User: The target is a DUF1828 domain-containing protein from Caudoviricetes sp.

Target sequence: MMTQTNTSKLTEDWQYRLPYAASFDQVNDSCIRFHSSLPDIFDDEYTLLIKLQPTAYVITDQGYTIWNLQTKGFQFYRLDTLSKQRIKNFLNINQVVLSIANDELSKTVFTSKDVPGALNAVLSAMIKIVDVYHRNF

Starting nanobody, numbered sequentially along the chain: QVQLVESGGGLVQAGDSLRLSCAASGRTDSLIAMGWFRQAPGKERERVASIFLSGGITDYADSVKGRFTISRDNAKRTLYLQMNTLKPEDTAVYYCAARGKGYRAYWGQGTQVTVSS

Computed backbone of the complex, before any changes:
Amino acid sequence: MMTQTNTSKLTEDWQYRLPYAASFDQVNDSCIRFHSSLPDIFDDEYTLLIKLQPTAYVITDQGYTIWNLQTKGFQFYRLDTLSKQRIKNFLNINQVVLSIANDELSKTVFTSKDVPGALNAVLSAMIKIVDVYHRNF
Amino acid sequence: QVQLVESGGGLVQAGDSLRLSCAASGRTDSLIAMGWFRQAPGKERERVASIFLSGGITDYADSVKGRFTISRDNAKRTLYLQMNTLKPEDTAVYYCAARGKGYRAYWGQGTQVTVSS
């Protein structure tokens, strides 16, 4: 009924369509870097890290979004209440966590099939925060 | 709270190598990331390389990938930038930067690197 012979082909098709605009490289045994091909505020590409844990996949920007905006004078934690709420609502709907301890945007998923959606969610959160910066500077 | 002091800049010829150092002192236990930025005359400050202190994951500007290597000696609390195959367009003041918890940023005074042809 369901064919196991299509797993390789599905993986290839998925990687062909997604990596055509993006790519992946192995950082170490437990980490893969995703390259989005979208330009950030320094005209370098947005990147994300995929941490391979025993029972989970953690997608993270490593705090890079807020770090980069800070170098342009953006005071993310001093945003007005409406902007903070707009960002908070966006993160909540997409199930993306912002850690105030290290400014990390992250999403955890538990199967590999959910990783592409998590990449999109965290990337969208990064872009949303950059959009708020552009509206205020 | 955190002081950063760069060293190792100088005048070199194109194709040469140079190693920059950044000594971090003070309350460095709160640092999350460190990096190198540079500013050439008449240009905006730009990112060169960064390192996330937890896990040691590095990132580089496209213009320096394959030529520059960022590293850190945790015991000495010192950040390094190994710059190989230097080009005249690498001429700039190089700044050590660190990011702490709570959106805090720290900057060194900078060290001049001049690459002549």

Model: Every structure and outcome here comes from computer prediction, with nothing measured in a lab.

User: The first candidate is Y103R, in the binder's CDR3. The starting design has no reliable placement, so Y103 has no known contacts. Is the mutant predicted to be a stronger partner?

Model: No, a weaker one. Its placement is also uncertain, so contacts cannot explain the drop. The starting design stays.

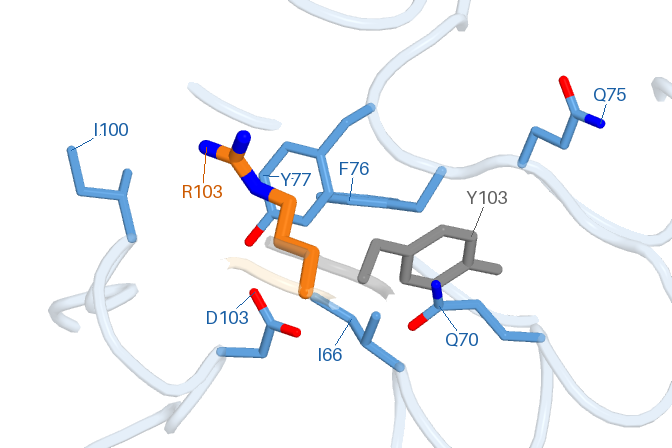
Y103R near target Q70, F76 and D103, with the old side chain gray, the new one orange and target residues blue. Only one of the repeated predictions is pictured each time, with dashes for its possible hydrogen bonds; the discussion ignores those that don't recur across predictions.

User: Is F52H/R99K, in CDR2 and CDR3, a predicted upgrade? Neither old residue has contacts to go on.

Model: Yes, a large one, and it becomes the best design so far. The nanobody now has a defined pose. Its H52 rests against target Q62 and makes hydrogen bonds involving the backbone at Q62 and Y64. Its K99 lies against target W67, hydrogen-bonds to Q70 and forms a salt bridge with D103. Both plausibly supply polar anchors, though this candidate cannot divide the credit.

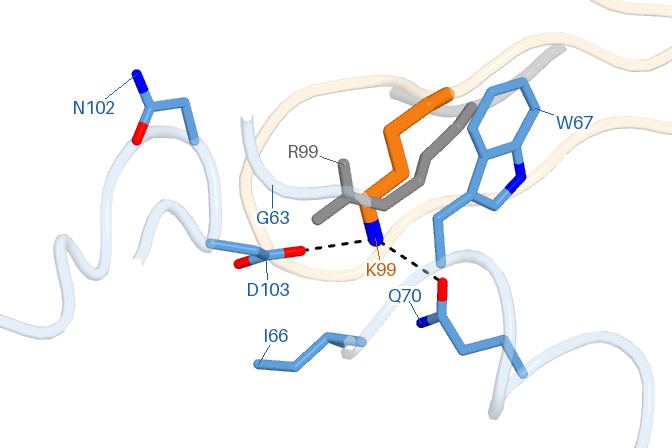
R99K with target W67, Q70 and D103.

User: Binder M34, in CDR1, only grazes target W67. Would M34R give me a better predicted binder?

Model: No, a far worse one. R34 also just brushes W67, so the contacts don't explain it. This position usually points into a nanobody's core, where a charge could disturb the fold.

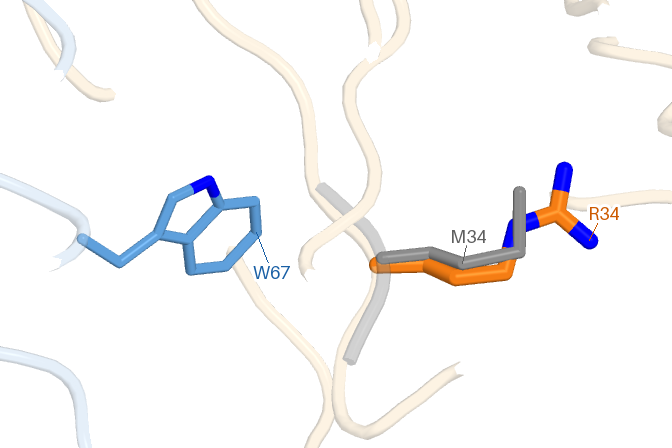
M34R beside target W67.

User: H52F restores the phenylalanine in place of the histidine that bonds with target Q62 and Y64. Is a stronger partner expected?

Model: No, a much weaker one. F52 still leans on Q62 and Y64, and binder F37 and S50 gain contacts with target F42 and W67, respectively, but the hydrogen bonds at position 52 disappear. This isolates a contribution from histidine, probably because its ring can bond to the target's backbone as phenylalanine's cannot.

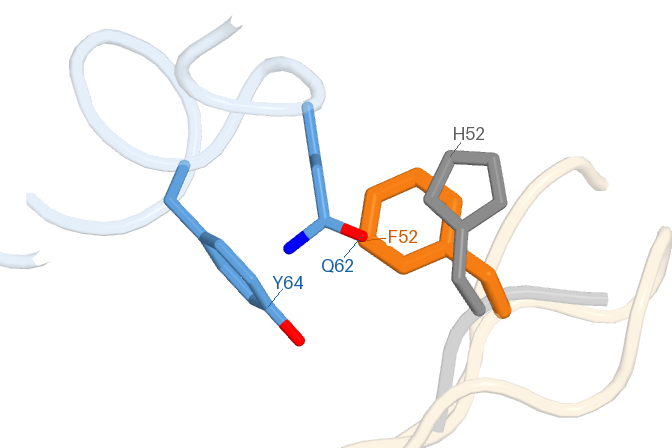
H52F with target Q62 and Y64.

User: Binder I32, in CDR1, sits against target N102. Is I32T an upgrade in the predictions?

Model: No, it's a downgrade. T32 hardly reaches N102. Although that neighbor is polar, isoleucine's larger surface seems more useful here than a hydroxyl.

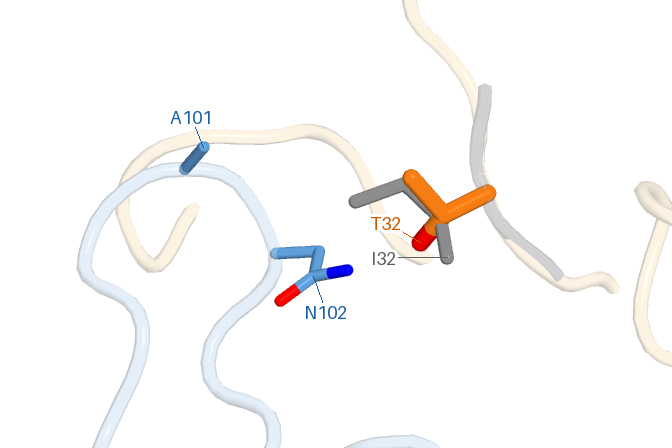
I32T with target A101 and N102.

User: In CDR1, A33 rests on target W67 and M34 skims it. Should I expect a better binder from A33T/M34I?

Model: No, the prediction is far worse, with no dependable pose. Both new residues branch close to the backbone, which might distort the strand facing W67, but either could be responsible.

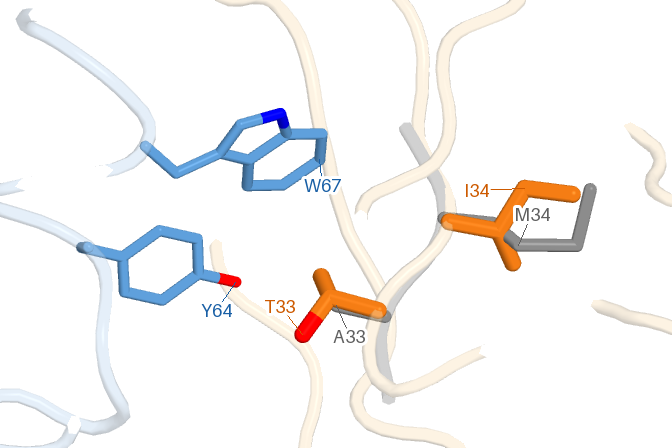
A33T/M34I near target Y64 and W67.

User: Next is H52R/Y103R. Binder H52 bonds with target Q62 and Y64, while binder Y103 lies against target I66, F76 and D103 and has a backbone hydrogen bond with Q70. Is this modelled as a stronger partner?

Model: No, a far weaker one, which cannot be placed reliably. Arginine may be too long to reproduce histidine's close bond to the Q62 backbone, though this pair alone cannot assign blame.

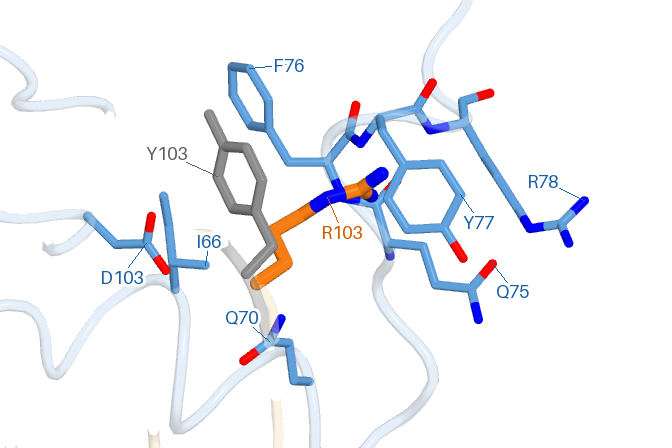
Y103R laid onto the earlier design's pose, near target I66, Q70, F76 and D103.

User: Binder K99 touches target W67 and bonds with Q70 and D103. Is K99L a computed upgrade?

Model: No, a steep downgrade, and the pose becomes uncertain. Leucine could offer W67 a hydrophobic surface, but it can neither hydrogen-bond to Q70 nor pair with D103. Lysine's charged tip is probably central to this interface.

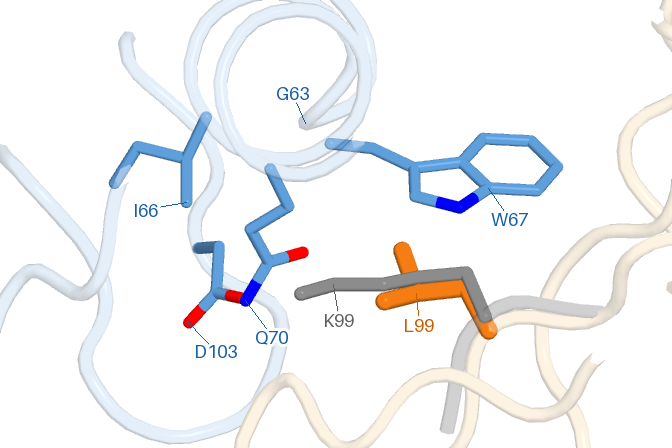
K99L laid onto the earlier design's pose, near target W67, Q70 and D103.

User: Would A33L, enlarging the alanine that meets target W67, be predicted to bind better?

Model: No, about equally. L33 touches target Y64 as well as W67, so there appears to be room for a larger hydrophobic group, with no net benefit. The best design so far keeps alanine.

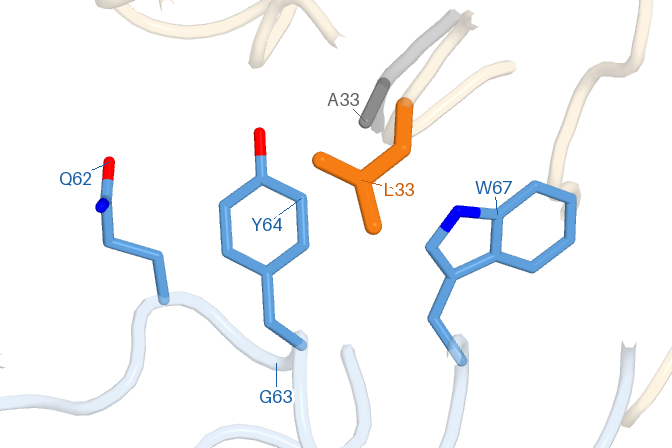
A33L with target Y64 and W67.

User: A33G/K99R changes both the alanine on target W67 and the lysine that reaches W67, Q70 and D103. Does the target get a stronger predicted partner?

Model: No, a much weaker one, without a trustworthy placement. Arginine keeps the charge, but its broad tip may fit poorly, while glycine removes a methyl group and loosens the backbone. Their effects cannot be separated here.

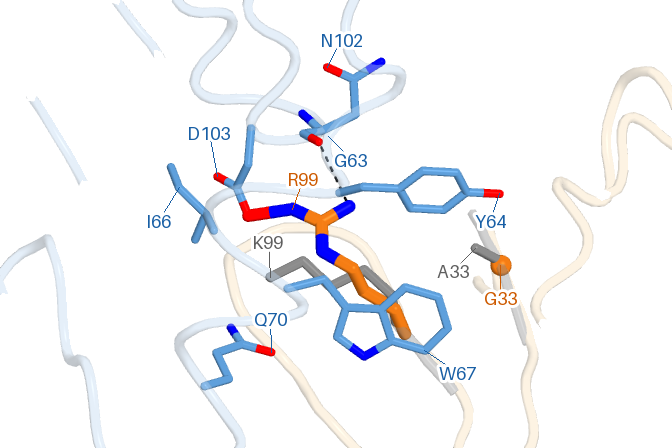
A33G/K99R near target W67, Q70 and D103.

User: In CDR2, I57 nestles against target V27, C31 and L49, and T58 has a backbone hydrogen bond with target R33. Is I57W/T58D expected to be an upgrade?

Model: No, it's a major downgrade, and the pose is no longer clear. Tryptophan may overfill that small hydrophobic patch, or aspartate may unsettle the strand beside R33.

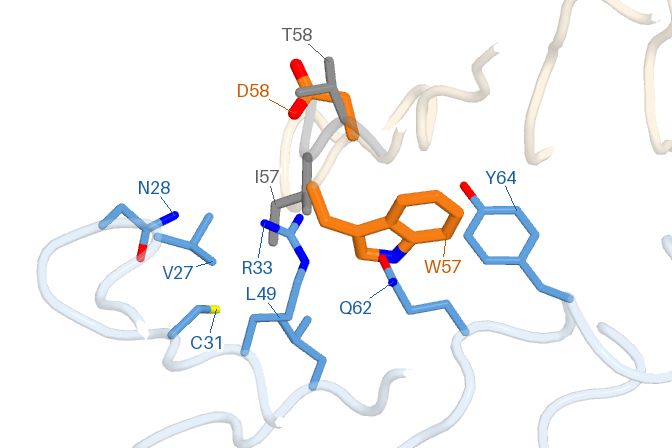
I57W/T58D laid onto the earlier design's pose, near target V27, C31, R33 and L49.

User: Binder I32 contacts target N102, and S50, in CDR2, lies against target Y64 and hydrogen-bonds to it. Would I32V/S50F make a better binder in the predictions?

Model: No, a far worse one, with no settled pose. Phenylalanine removes serine's hydroxyl and may crowd Y64, while valine trims the surface available to N102. Both could contribute.

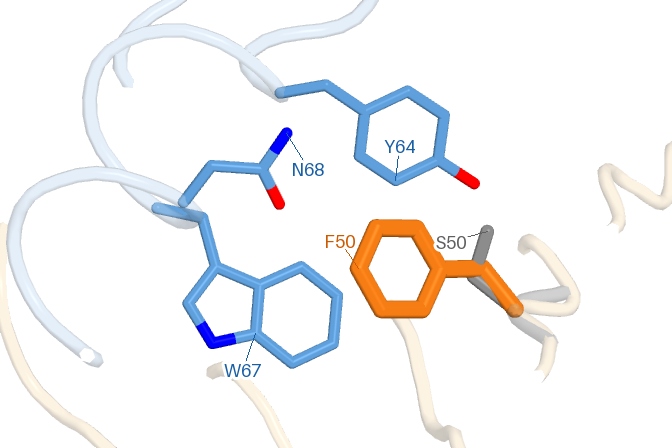
S50F near target Y64, W67 and N68.

User: G35F/G102M replaces two binder glycines. G35, in CDR1, lightly touches target W67, and G102, in CDR3, brushes target I100 and A101. Is a stronger partner predicted?

Model: No, a far weaker one, and its position on the target is unresolved. Either glycine may provide clearance or a backbone shape that a large residue cannot.

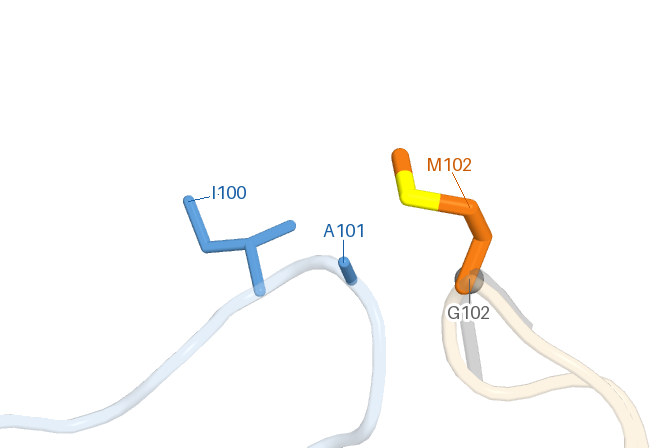
G102M near target I100 and A101.

User: Is I57M, at the isoleucine touching target V27, C31 and L49, a modelled upgrade?

Model: No, a large downgrade that leaves no reliable pose. Methionine is hydrophobic too, so the patch seems to need isoleucine's compact, branched shape, which also suits a strand.

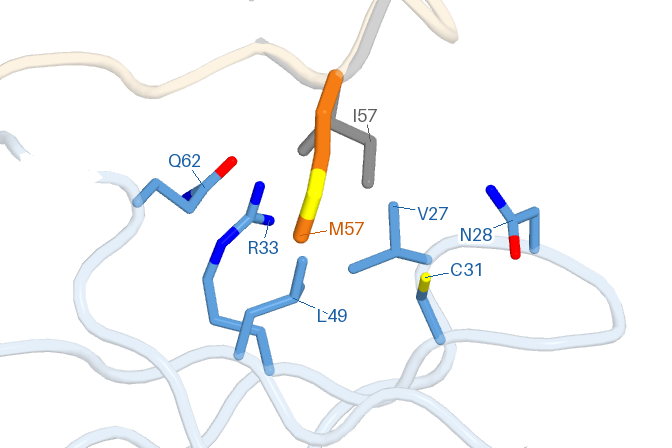
I57M laid onto the earlier design's pose, near target V27, C31 and L49.

User: I57L/D59S changes that same isoleucine and the CDR2 aspartate that hydrogen-bonds to target T47. Would I get a better predicted binder?

Model: No, a much worse one, again without a clear placement. Leucine branches farther from the backbone, so the loss fits a shape preference at 57. Removing the aspartate's charge and reach could matter just as much.

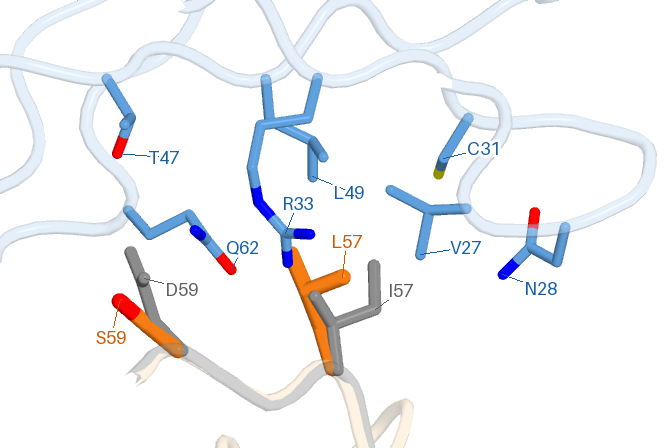
I57L/D59S laid onto the earlier design's pose, near target V27, C31, T47 and L49.

User: What about G35F alone, at the glycine that skims target W67? Is it expected to make a stronger partner?

Model: No, a far weaker one, with an uncertain pose. This mutation is damaging by itself, so the earlier pair tells us little about G102M. The slight contact probably reflects space left for W67, which a phenyl ring would crowd.

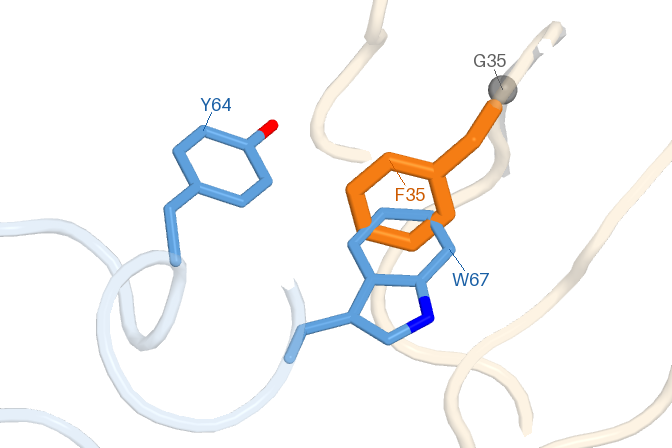
G35F laid onto the earlier design's pose, near target Y64 and W67.

User: Binder A33 meets target W67, and binder Y103 contacts target I66, Q70, F76 and D103. Is A33G/Y103F a predicted upgrade?

Model: No, a big downgrade. G33 scarcely touches W67. F103 keeps the tyrosine's contacts, adds target Y77 and I100, and gains a backbone hydrogen bond with target D103, so more contacts need not mean a better prediction. Losing alanine's methyl group may outweigh them, though tyrosine's missing hydroxyl could also matter.

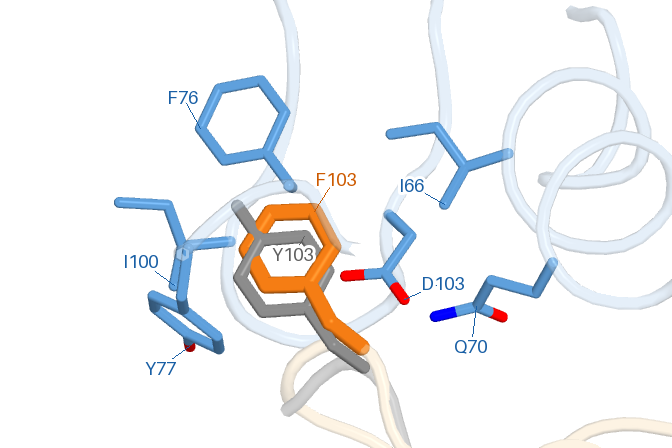
Y103F with target I66, Q70, F76, Y77, I100 and D103.

User: Now Y103R goes alone into the best design so far, replacing the tyrosine against target I66, Q70, F76 and D103. Would that give a better predicted binder?

Model: Yes, a better one, and it is kept. Binder R103 gives up I66 but retains the backbone hydrogen bond with Q70, lies against F76 and D103, and forms a salt bridge with target D103. Binder A33 also gains contact with target Y64. The added charge pairing probably explains the gain.

The same mutation hurts the starting design, so its value apparently depends on H52 and K99 establishing the pose. This also points to H52R as the problem in H52R/Y103R.

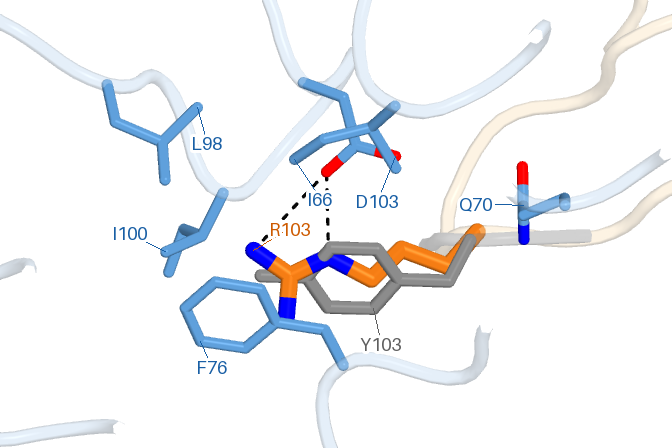
Y103R with target I66, Q70, F76 and D103.

User: Which design is best overall?

Model: F52H/R99K/Y103R, which is predicted to bind far better than the starting design and has a confidently modelled interface.

Final sequence: QVQLVESGGGLVQAGDSLRLSCAASGRTDSLIAMGWFRQAPGKERERVASIHLSGGITDYADSVKGRFTISRDNAKRTLYLQMNTLKPEDTAVYYCAAKGKGRRAYWGQGTQVTVSS

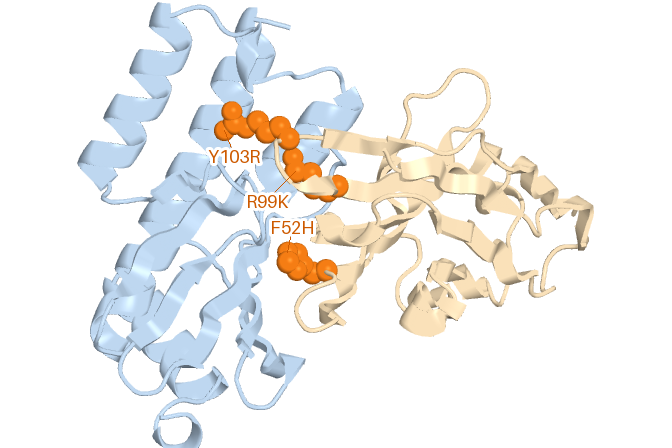
The final complex, with the target pale blue, the binder pale orange and side chains that differ from the start as orange spheres.

User: What does this target want from a binder?

Model: The predictions favor positive charge around target D103, supplied by lysine at binder position 99 and, once the pose is established, arginine at 103. In CDR2, they favor histidine at 52 for bonding to the target's Q62 backbone and isoleucine at 57 for the V27, C31 and L49 patch. Binder S50 bonds with target Y64, and binder T58 and D59 engage target R33, though these three are never changed singly.

In CDR1, they favor isoleucine at 32 against target N102, alanine or leucine at 33 against Y64 and W67, methionine at 34 and glycine at 35.

The framework also takes part, although no candidate tests it. Binder F37 and W107 touch target T71, and binder E44 and R47 form salt bridges with target K72 and D44, respectively.

The predictions argue against swapping the polar anchors at binder 52 and 99 for hydrophobic residues, putting a charge at 34, adding bulk at 35, or treating hydrophobic side chains as interchangeable at 57.